Nanobody substitutions against a Gammaproteobacteria methyltransferase

Target methyltransferase: MDSIFKSSMVALKPGGIFGVVEHRANPGTDLEAMKSSGYVTEAHAIEVALKNGFELVAKSEINANSKDTKDHPKGVWTLPPRLRLDDVDREKYESIGESDRMTLLFRKPL

Starting nanobody (VHH): QVQLVETGGGLVQPGGSLRLSCTASGFTFRKNNMTWYRQAPGKQRELVAVILGNDSRTNYTDSVRGRFTISRDNTKNMVYLQMNSLKPEDTAVYYCNVSRSGSWGQGTQVTVSS

Computed backbone of the complex, before any changes:
Amino acid sequence: MDSIFKSSMVALKPGGIFGVVEHRANPGTDLEAMKSSGYVTEAHAIEVALKNGFELVAKSEINANSKDTKDHPKGVWTLPPRLRLDDVDREKYESIGESDRMTLLFRKPL
Amino acid sequence: QVQLVETGGGLVQPGGSLRLSCTASGFTFRKNNMTWYRQAPGKQRELVAVILGNDSRTNYTDSVRGRFTISRDNTKNMVYLQMNSLKPEDTAVYYCNVSRSGSWGQGTQVTVSS
């Protein structure tokens, strides 16, 4: 995540817009749990963006999925499209669908 | 062990102001980013504001931008949330957090009602 923001800061003109869609962890998820599960908290994404000089402009719930409990045995990859548990509880994970995702809009300052 | 104690909540009329405080211990305060969250009845906890540890840069959720100000005092290990122009939709329990920790305090209730 940090490298993506760093590269975007170099590439964008002042005032340039940068959108992020990421698998959303429950608030308070610690760094090790984020790494192992593939979910990222909104706070962590915003902190990394701010560290790299971006400002948050907007959020959207367009990619949200309230069915995602974010506690799956193989992390986010348990869910479609990956279905890392193969046939184990497949109907359960297919009924959840794709992960709950944050949608954030950042801007490079002038 | 991380400890977070929120204070300063109360009952206030629409348009009013409150200042929330958070006392933090159990970690190197000045090096850690701090957040405020809120949770309204029947809703999930939502991010309100972030302040970085290194340079105190801030950000806010859209619904509070321009009305709320997060700040910190590294000499007292405290985080603040100044809430102005309060609206009924700001009614919630407010929590501070260390952004990369799973620890929560008790929260402080803010009620905005005529």

The site on the target is a helix carrying Ala43, His44, Ile46, Glu47, Leu50 and Lys51, flanked by the Pro27–Asp30 loop, helical Leu31 and Met34, and strand residue Leu56. The nanobody's CDRs mainly meet the helix, while its framework Tyr37 and Trp104 rest on the loop.

All structures and binding changes here are computational predictions, not observations. Numbering runs sequentially along each chain rather than by an antibody scheme. Residues are the nanobody's unless assigned to the target. Each mutant is built on and compared with the working design, the best so far.

1. Phe29Val+Asn33Asp+Asn54Asp+Arg100Tyr. Asn33 in CDR1 hydrogen-bonds to target Glu47, and Arg100 in CDR3 grazes the site. The other two make no stable contact. With these substitutions, predicted binding comes out far weaker than for the starting design. No reliable pose emerges to show why.

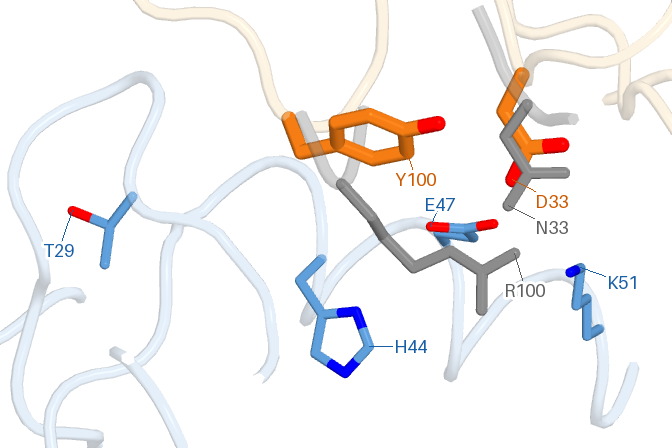
Arg100Tyr and Asn33Asp near target His44, Glu47 and Lys51, with old side chains gray, new ones orange and target residues blue. In every panel, a dashed line is a polar contact in that particular model; the text follows the consensus of the predictions, so the two can differ.

2. Thr35Ile+Leu52Val+Ser99Glu+Ser101Leu. Leu52 in CDR2 lies against target Glu47 and Leu50, Ser99 in CDR3 hydrogen-bonds to that glutamate, and Thr35 and Ser101 make only glancing contact. Introduce these and the result is a steep decline in predicted binding. The pose is uncertain, though Glu99 could be repelled by target Glu47.

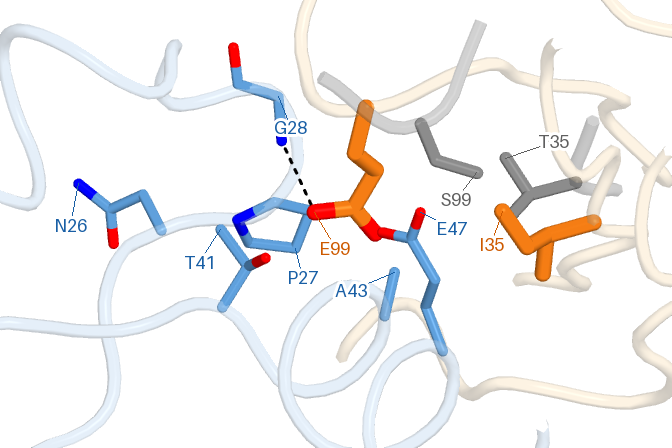
Ser99Glu and Thr35Ile with target Pro27, Gly28, Ala43 and Glu47.

3. Thr35Gln+Leu52Trp+Arg57Lys+Ser99Thr. Three of the same positions change, along with CDR2 Arg57, which hydrogen-bonds to the backbone of target Leu50. Predicted consequence: greatly weakened binding. The nanobody cannot be placed with confidence. Tryptophan may crowd the helix, but no substitution is isolated.

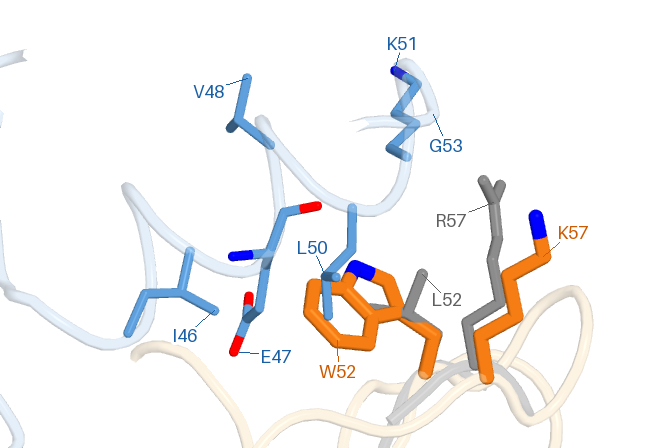
Leu52Trp and Arg57Lys, overlaid on the working design's pose, near target Glu47, Leu50 and Lys51.

4. Ser101His. This CDR3 serine only brushes target Gly28. In summary, the prediction is an improvement, and His101 joins the working design. The histidine just reaches target Asp30, Leu52 gains contact with target Lys51, and Gly102 loses its backbone hydrogen bond to target Gly28. These shifts do not clearly explain the gain.

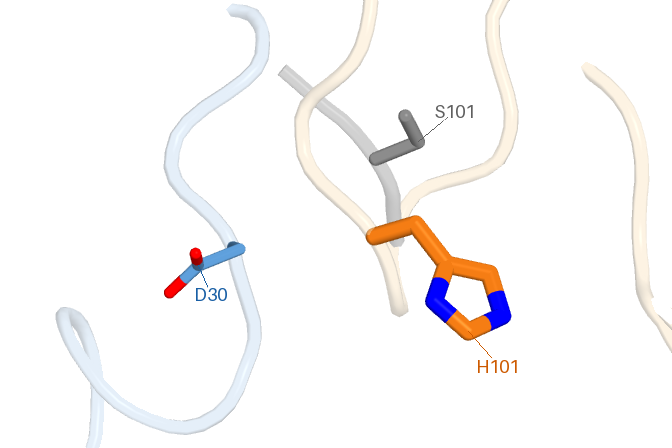
Ser101His beside target Asp30.

5. Asn33Asp. The asparagine rests against target Glu47 and hydrogen-bonds to it. With aspartate, computed binding comes out about equal to the working design's, so Asn33 stays. Asp33 forms a salt bridge with target Lys51 but trades the hydrogen bond for a like charge beside target Glu47. The effects plausibly cancel.

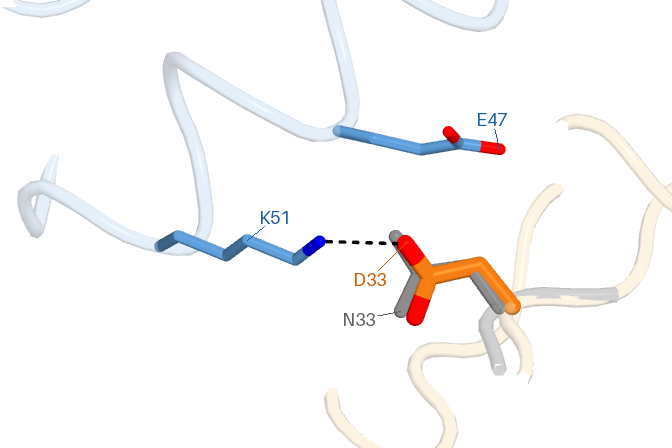
Asn33Asp with target Glu47 and Lys51.

6. Ser99Ile. The serine's hydrogen bond goes to target Glu47. Introduce isoleucine and predicted binding improves, so Ile99 is carried forward. It nestles against target Ala43, His44 and Glu47. Neighboring Arg100 now lies on target Leu31, shares a backbone hydrogen bond with it and forms a salt bridge with target Glu47. Asn33, Val50 and Leu52 lose some packing, but the larger nonpolar surface and better-seated CDR3 probably outweigh that.

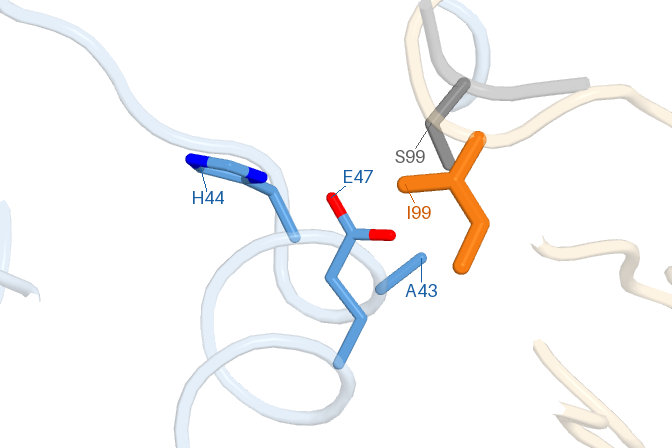
Ser99Ile with target Ala43, His44 and Glu47.

7. Arg100Lys. The arginine engages target Leu31 and Glu47 as just described. Expected consequence: preserved binding, and Arg100 remains. Lysine keeps the backbone hydrogen bond and salt bridge while packing against target Leu31, Met34 and His44. Either long, positive side chain seems to serve.

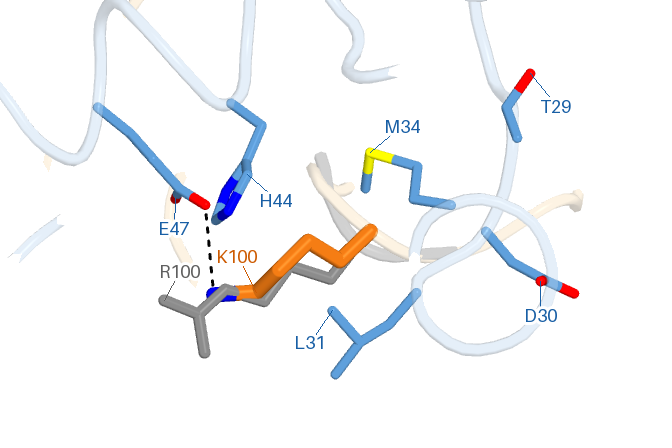
Arg100Lys with target Leu31, Met34, His44 and Glu47.

8. Thr35Asp+Leu52Met+Arg57Lys+Ile99Ala. Thr35 skims target Ala43, while Leu52, Arg57 and Ile99 all hold the target helix. The predicted result is a major setback, with no dependable pose. Alanine would give up much of the isoleucine's packing, and Asp35 would add charge near the helix, but their shares cannot be separated.

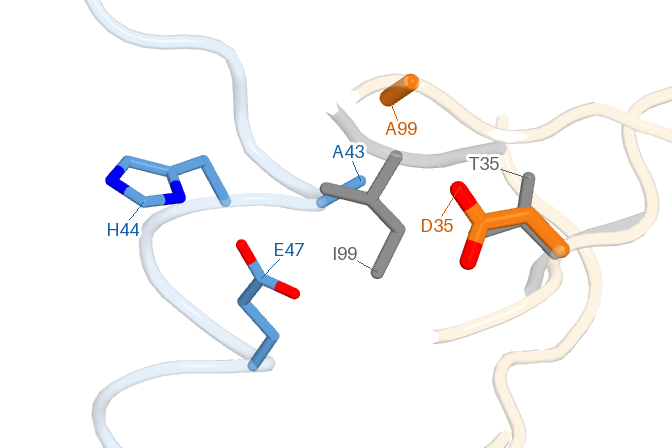
Ile99Ala and Thr35Asp, overlaid on the working design's pose, near target Ala43, His44 and Glu47.

9. Asn33Asp, now alongside Ile99. Asn33 still hydrogen-bonds to target Glu47. With the substitution, modelled binding comes out weaker than for the working design, which is retained. Asp33 again pairs with target Lys51 and sits close to target Glu47. That lysine now also touches Leu52 and lies near the positive Arg100. The balance of charges may depend on the surroundings, though the contacts alone do not settle it.

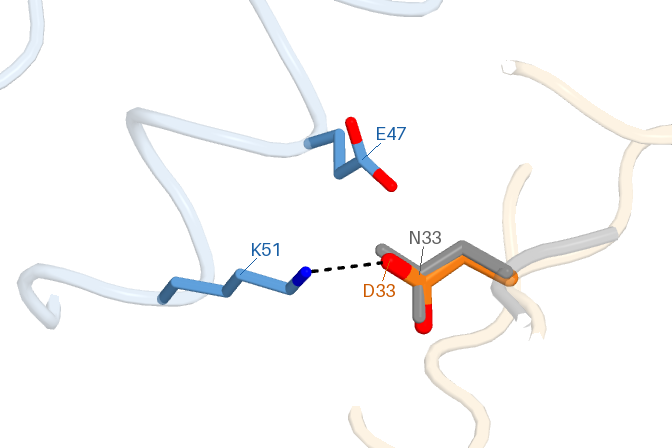
Asn33Asp, in the Ile99 background, with target Glu47 and Lys51.

10. Asn33Gly+Asn59Asp+Asn97Val+Gly102Arg. Asn33 bonds to target Glu47, and CDR2 Asn59 lies on target Ile46 and Leu56. In CDR3, Asn97 and Gly102 lightly touch the target loop. Introduce all four and predicted binding declines sharply. Arg102 gains a salt bridge with target Asp30, and Asp59 a hydrogen bond to the backbone of target Leu56. However, Gly33 loses the hydrogen bond and Asp59 puts a charge against target leucines, either of which may be costly.

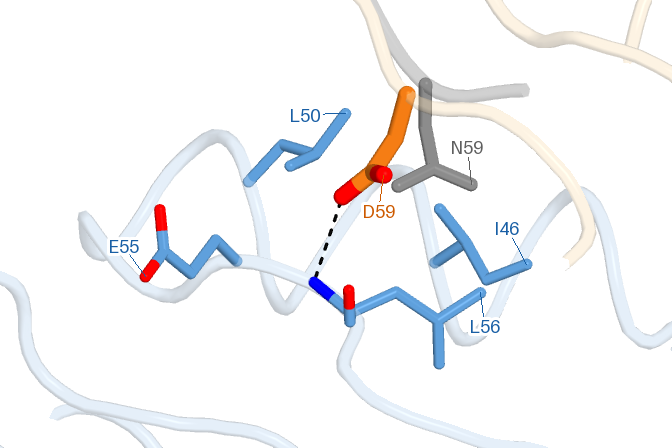
Asn59Asp with target Ile46, Leu50, Glu55 and Leu56.

11. Thr58Val. This CDR2 threonine has only marginal contact with target Leu50. Predicted consequence: essentially unchanged binding, so Thr58 stays. Valine is just as peripheral, which probably explains the indifference, although Val50 picks up contact with target Ile46.

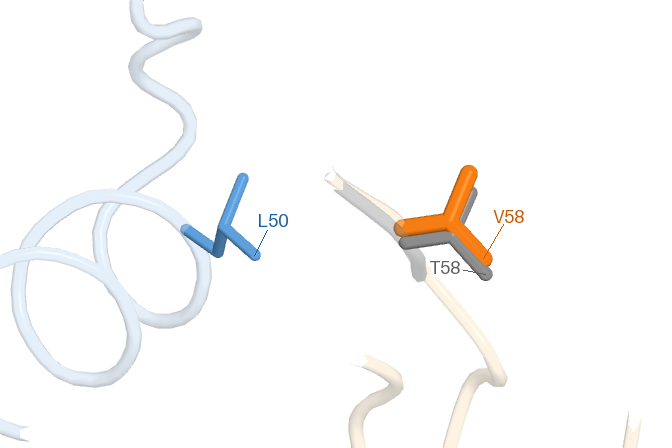
Thr58Val beside target Leu50.

12. Asp55Asn+Ile99Glu+Arg100Tyr+His101Ser. Asp55 has no lasting contact, Ile99 and Arg100 grip the target around Glu47 and Leu31, and His101 skims the target loop. In summary, the prediction is a large setback, and no trustworthy pose is found. Removing a positive charge and adding a negative one near target Glu47 is a plausible cause.

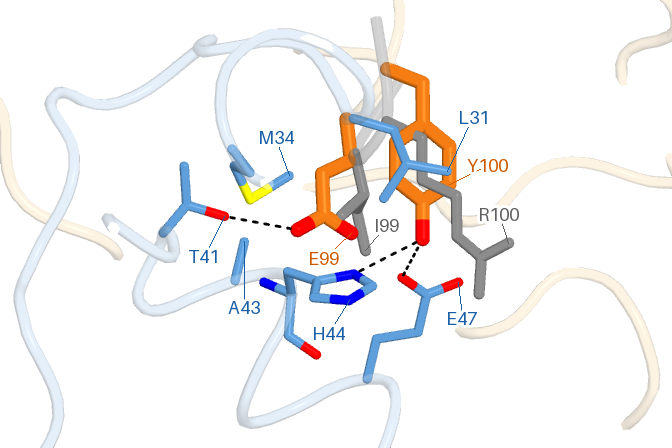
Ile99Glu and Arg100Tyr with target Leu31, Ala43, His44 and Glu47.

13. Gly102Thr. The glycine lightly touches target Gly28 and Asp30. With threonine, predicted binding comes out far weaker than for the working design, and the pose becomes unreliable. CDR3 may need glycine's flexibility or small size here, which would also fit mutant 10.

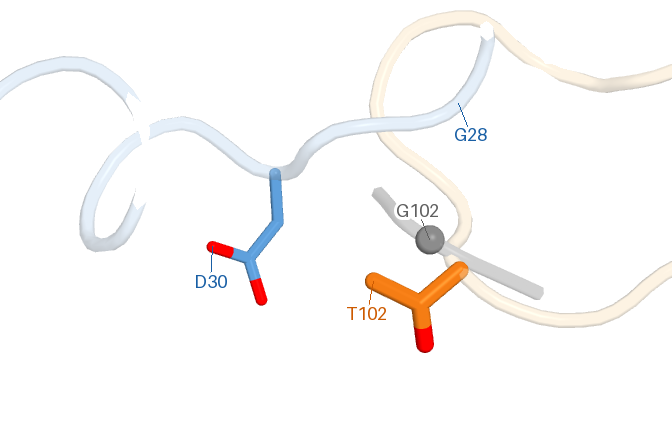
Gly102Thr with target Gly28 and Asp30.

14. Asn32Arg+Asn33Asp+Asn54Asp+Arg100Lys. Asn32 and Asn54 make no stable contact, Asn33 bonds to target Glu47, and Arg100 bridges target Leu31 and Glu47. Introduce these and computed binding improves, so all four enter the working design. Asp33 pairs with target Lys51, which Leu52 also touches, and Lys100 repeats its contacts from mutant 7. Like charges persist, with Asp33 near target Glu47 and Lys100 near target Lys51. Arg32 and Asp54 stay off the target. Neither Asp33 nor Lys100 helps alone, so the gain may be cooperative or indirect.

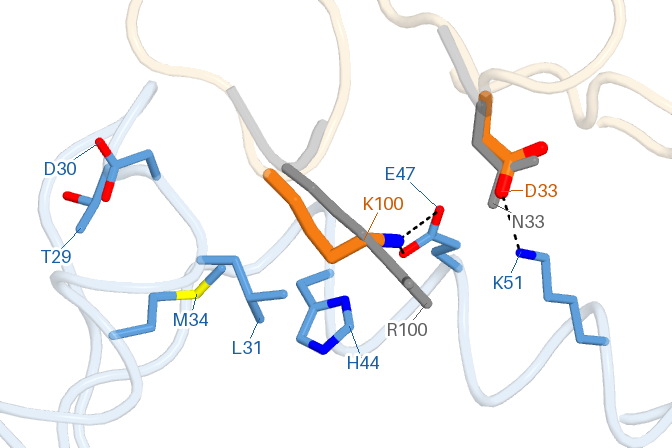
Arg100Lys and Asn33Asp with target Leu31, Met34, His44, Glu47 and Lys51.

15. Thr35Met+Arg57Ser+Asn97Phe+Ile99Val. Thr35 and Asn97 graze the target, Arg57 contacts target Leu50 and Lys51, and Ile99 sits on the helix. Predicted consequence: much weaker binding, with no credible pose. Shortening two contact residues while enlarging two marginal ones may spoil the fit.

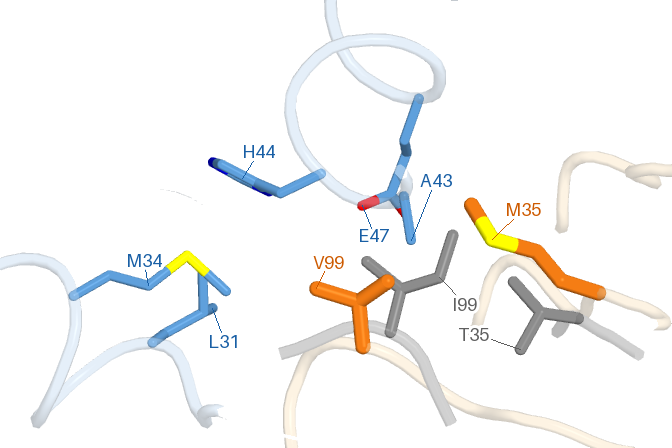
Ile99Val and Thr35Met with target Ala43, His44 and Glu47.

16. Lys100Tyr. The lysine lies on target Leu31, Met34 and His44 and forms a salt bridge with target Glu47. The prediction amounts to a severe setback. Tyrosine packs broadly and hydrogen-bonds to target His44 and Glu47, but the salt bridge and the backbone bond to target Leu31 disappear. Arg45, Leu52 and Ile99 also lose contacts. A flexible cation apparently suits this spot better than a ring, consistent with mutants 1, 7 and 12.

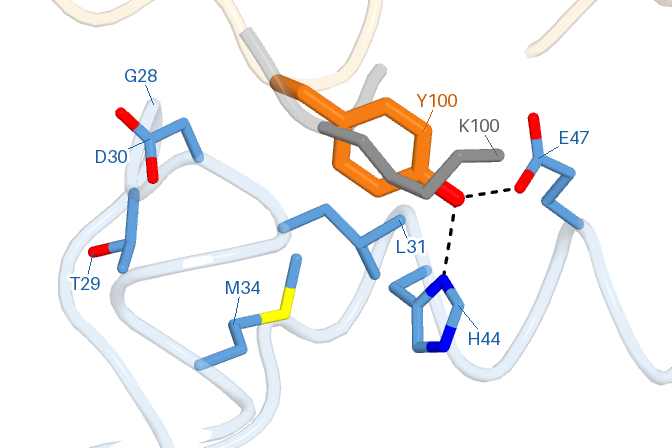
Lys100Tyr with target Asp30, Leu31, Met34, His44 and Glu47.

The best design is mutant 14, carrying Asn32Arg+Asn33Asp+Asn54Asp+Ser99Ile+Arg100Lys+Ser101His relative to the start. It is predicted to bind far better than the starting nanobody, with a confidently modelled interface.

Final sequence: QVQLVETGGGLVQPGGSLRLSCTASGFTFRKRDMTWYRQAPGKQRELVAVILGDDSRTNYTDSVRGRFTISRDNTKNMVYLQMNSLKPEDTAVYYCNVIKHGSWGQGTQVTVSS

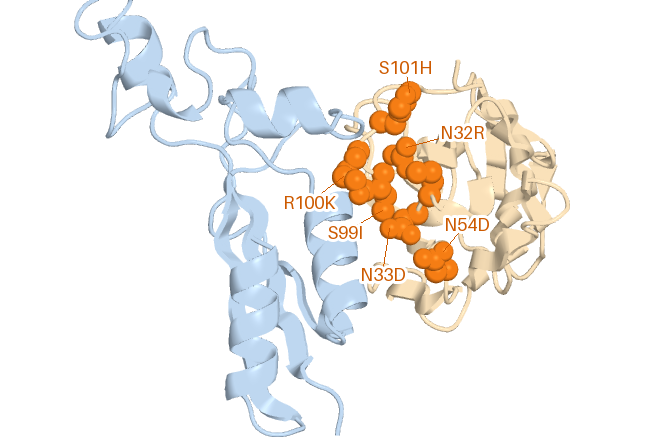
The final complex, with the target pale blue, the nanobody pale orange and side chains that differ from the start as orange spheres.

The predictions favor a CDR3 with nonpolar isoleucine at 99 against target Ala43, His44 and Glu47, and lysine or arginine at 100 to reach target Leu31 and pair with target Glu47. They also favor histidine at 101, for unclear reasons, and glycine at 102. Leu52, Arg57 and Asn59 cover the target's Ile46–Leu50–Leu56 patch, while Tyr37, Arg45 and Trp104 rest on target Pro27, although none of these is tested singly. Asp33 can pair with target Lys51, but is favored only in combination with other substitutions.

The clearest things to avoid are tyrosine at 100 and threonine at 102. Glutamate or smaller residues at 99 in place of isoleucine, and changes at 35, 52 or 57, also look unfavorable, but that evidence comes only from combined mutants.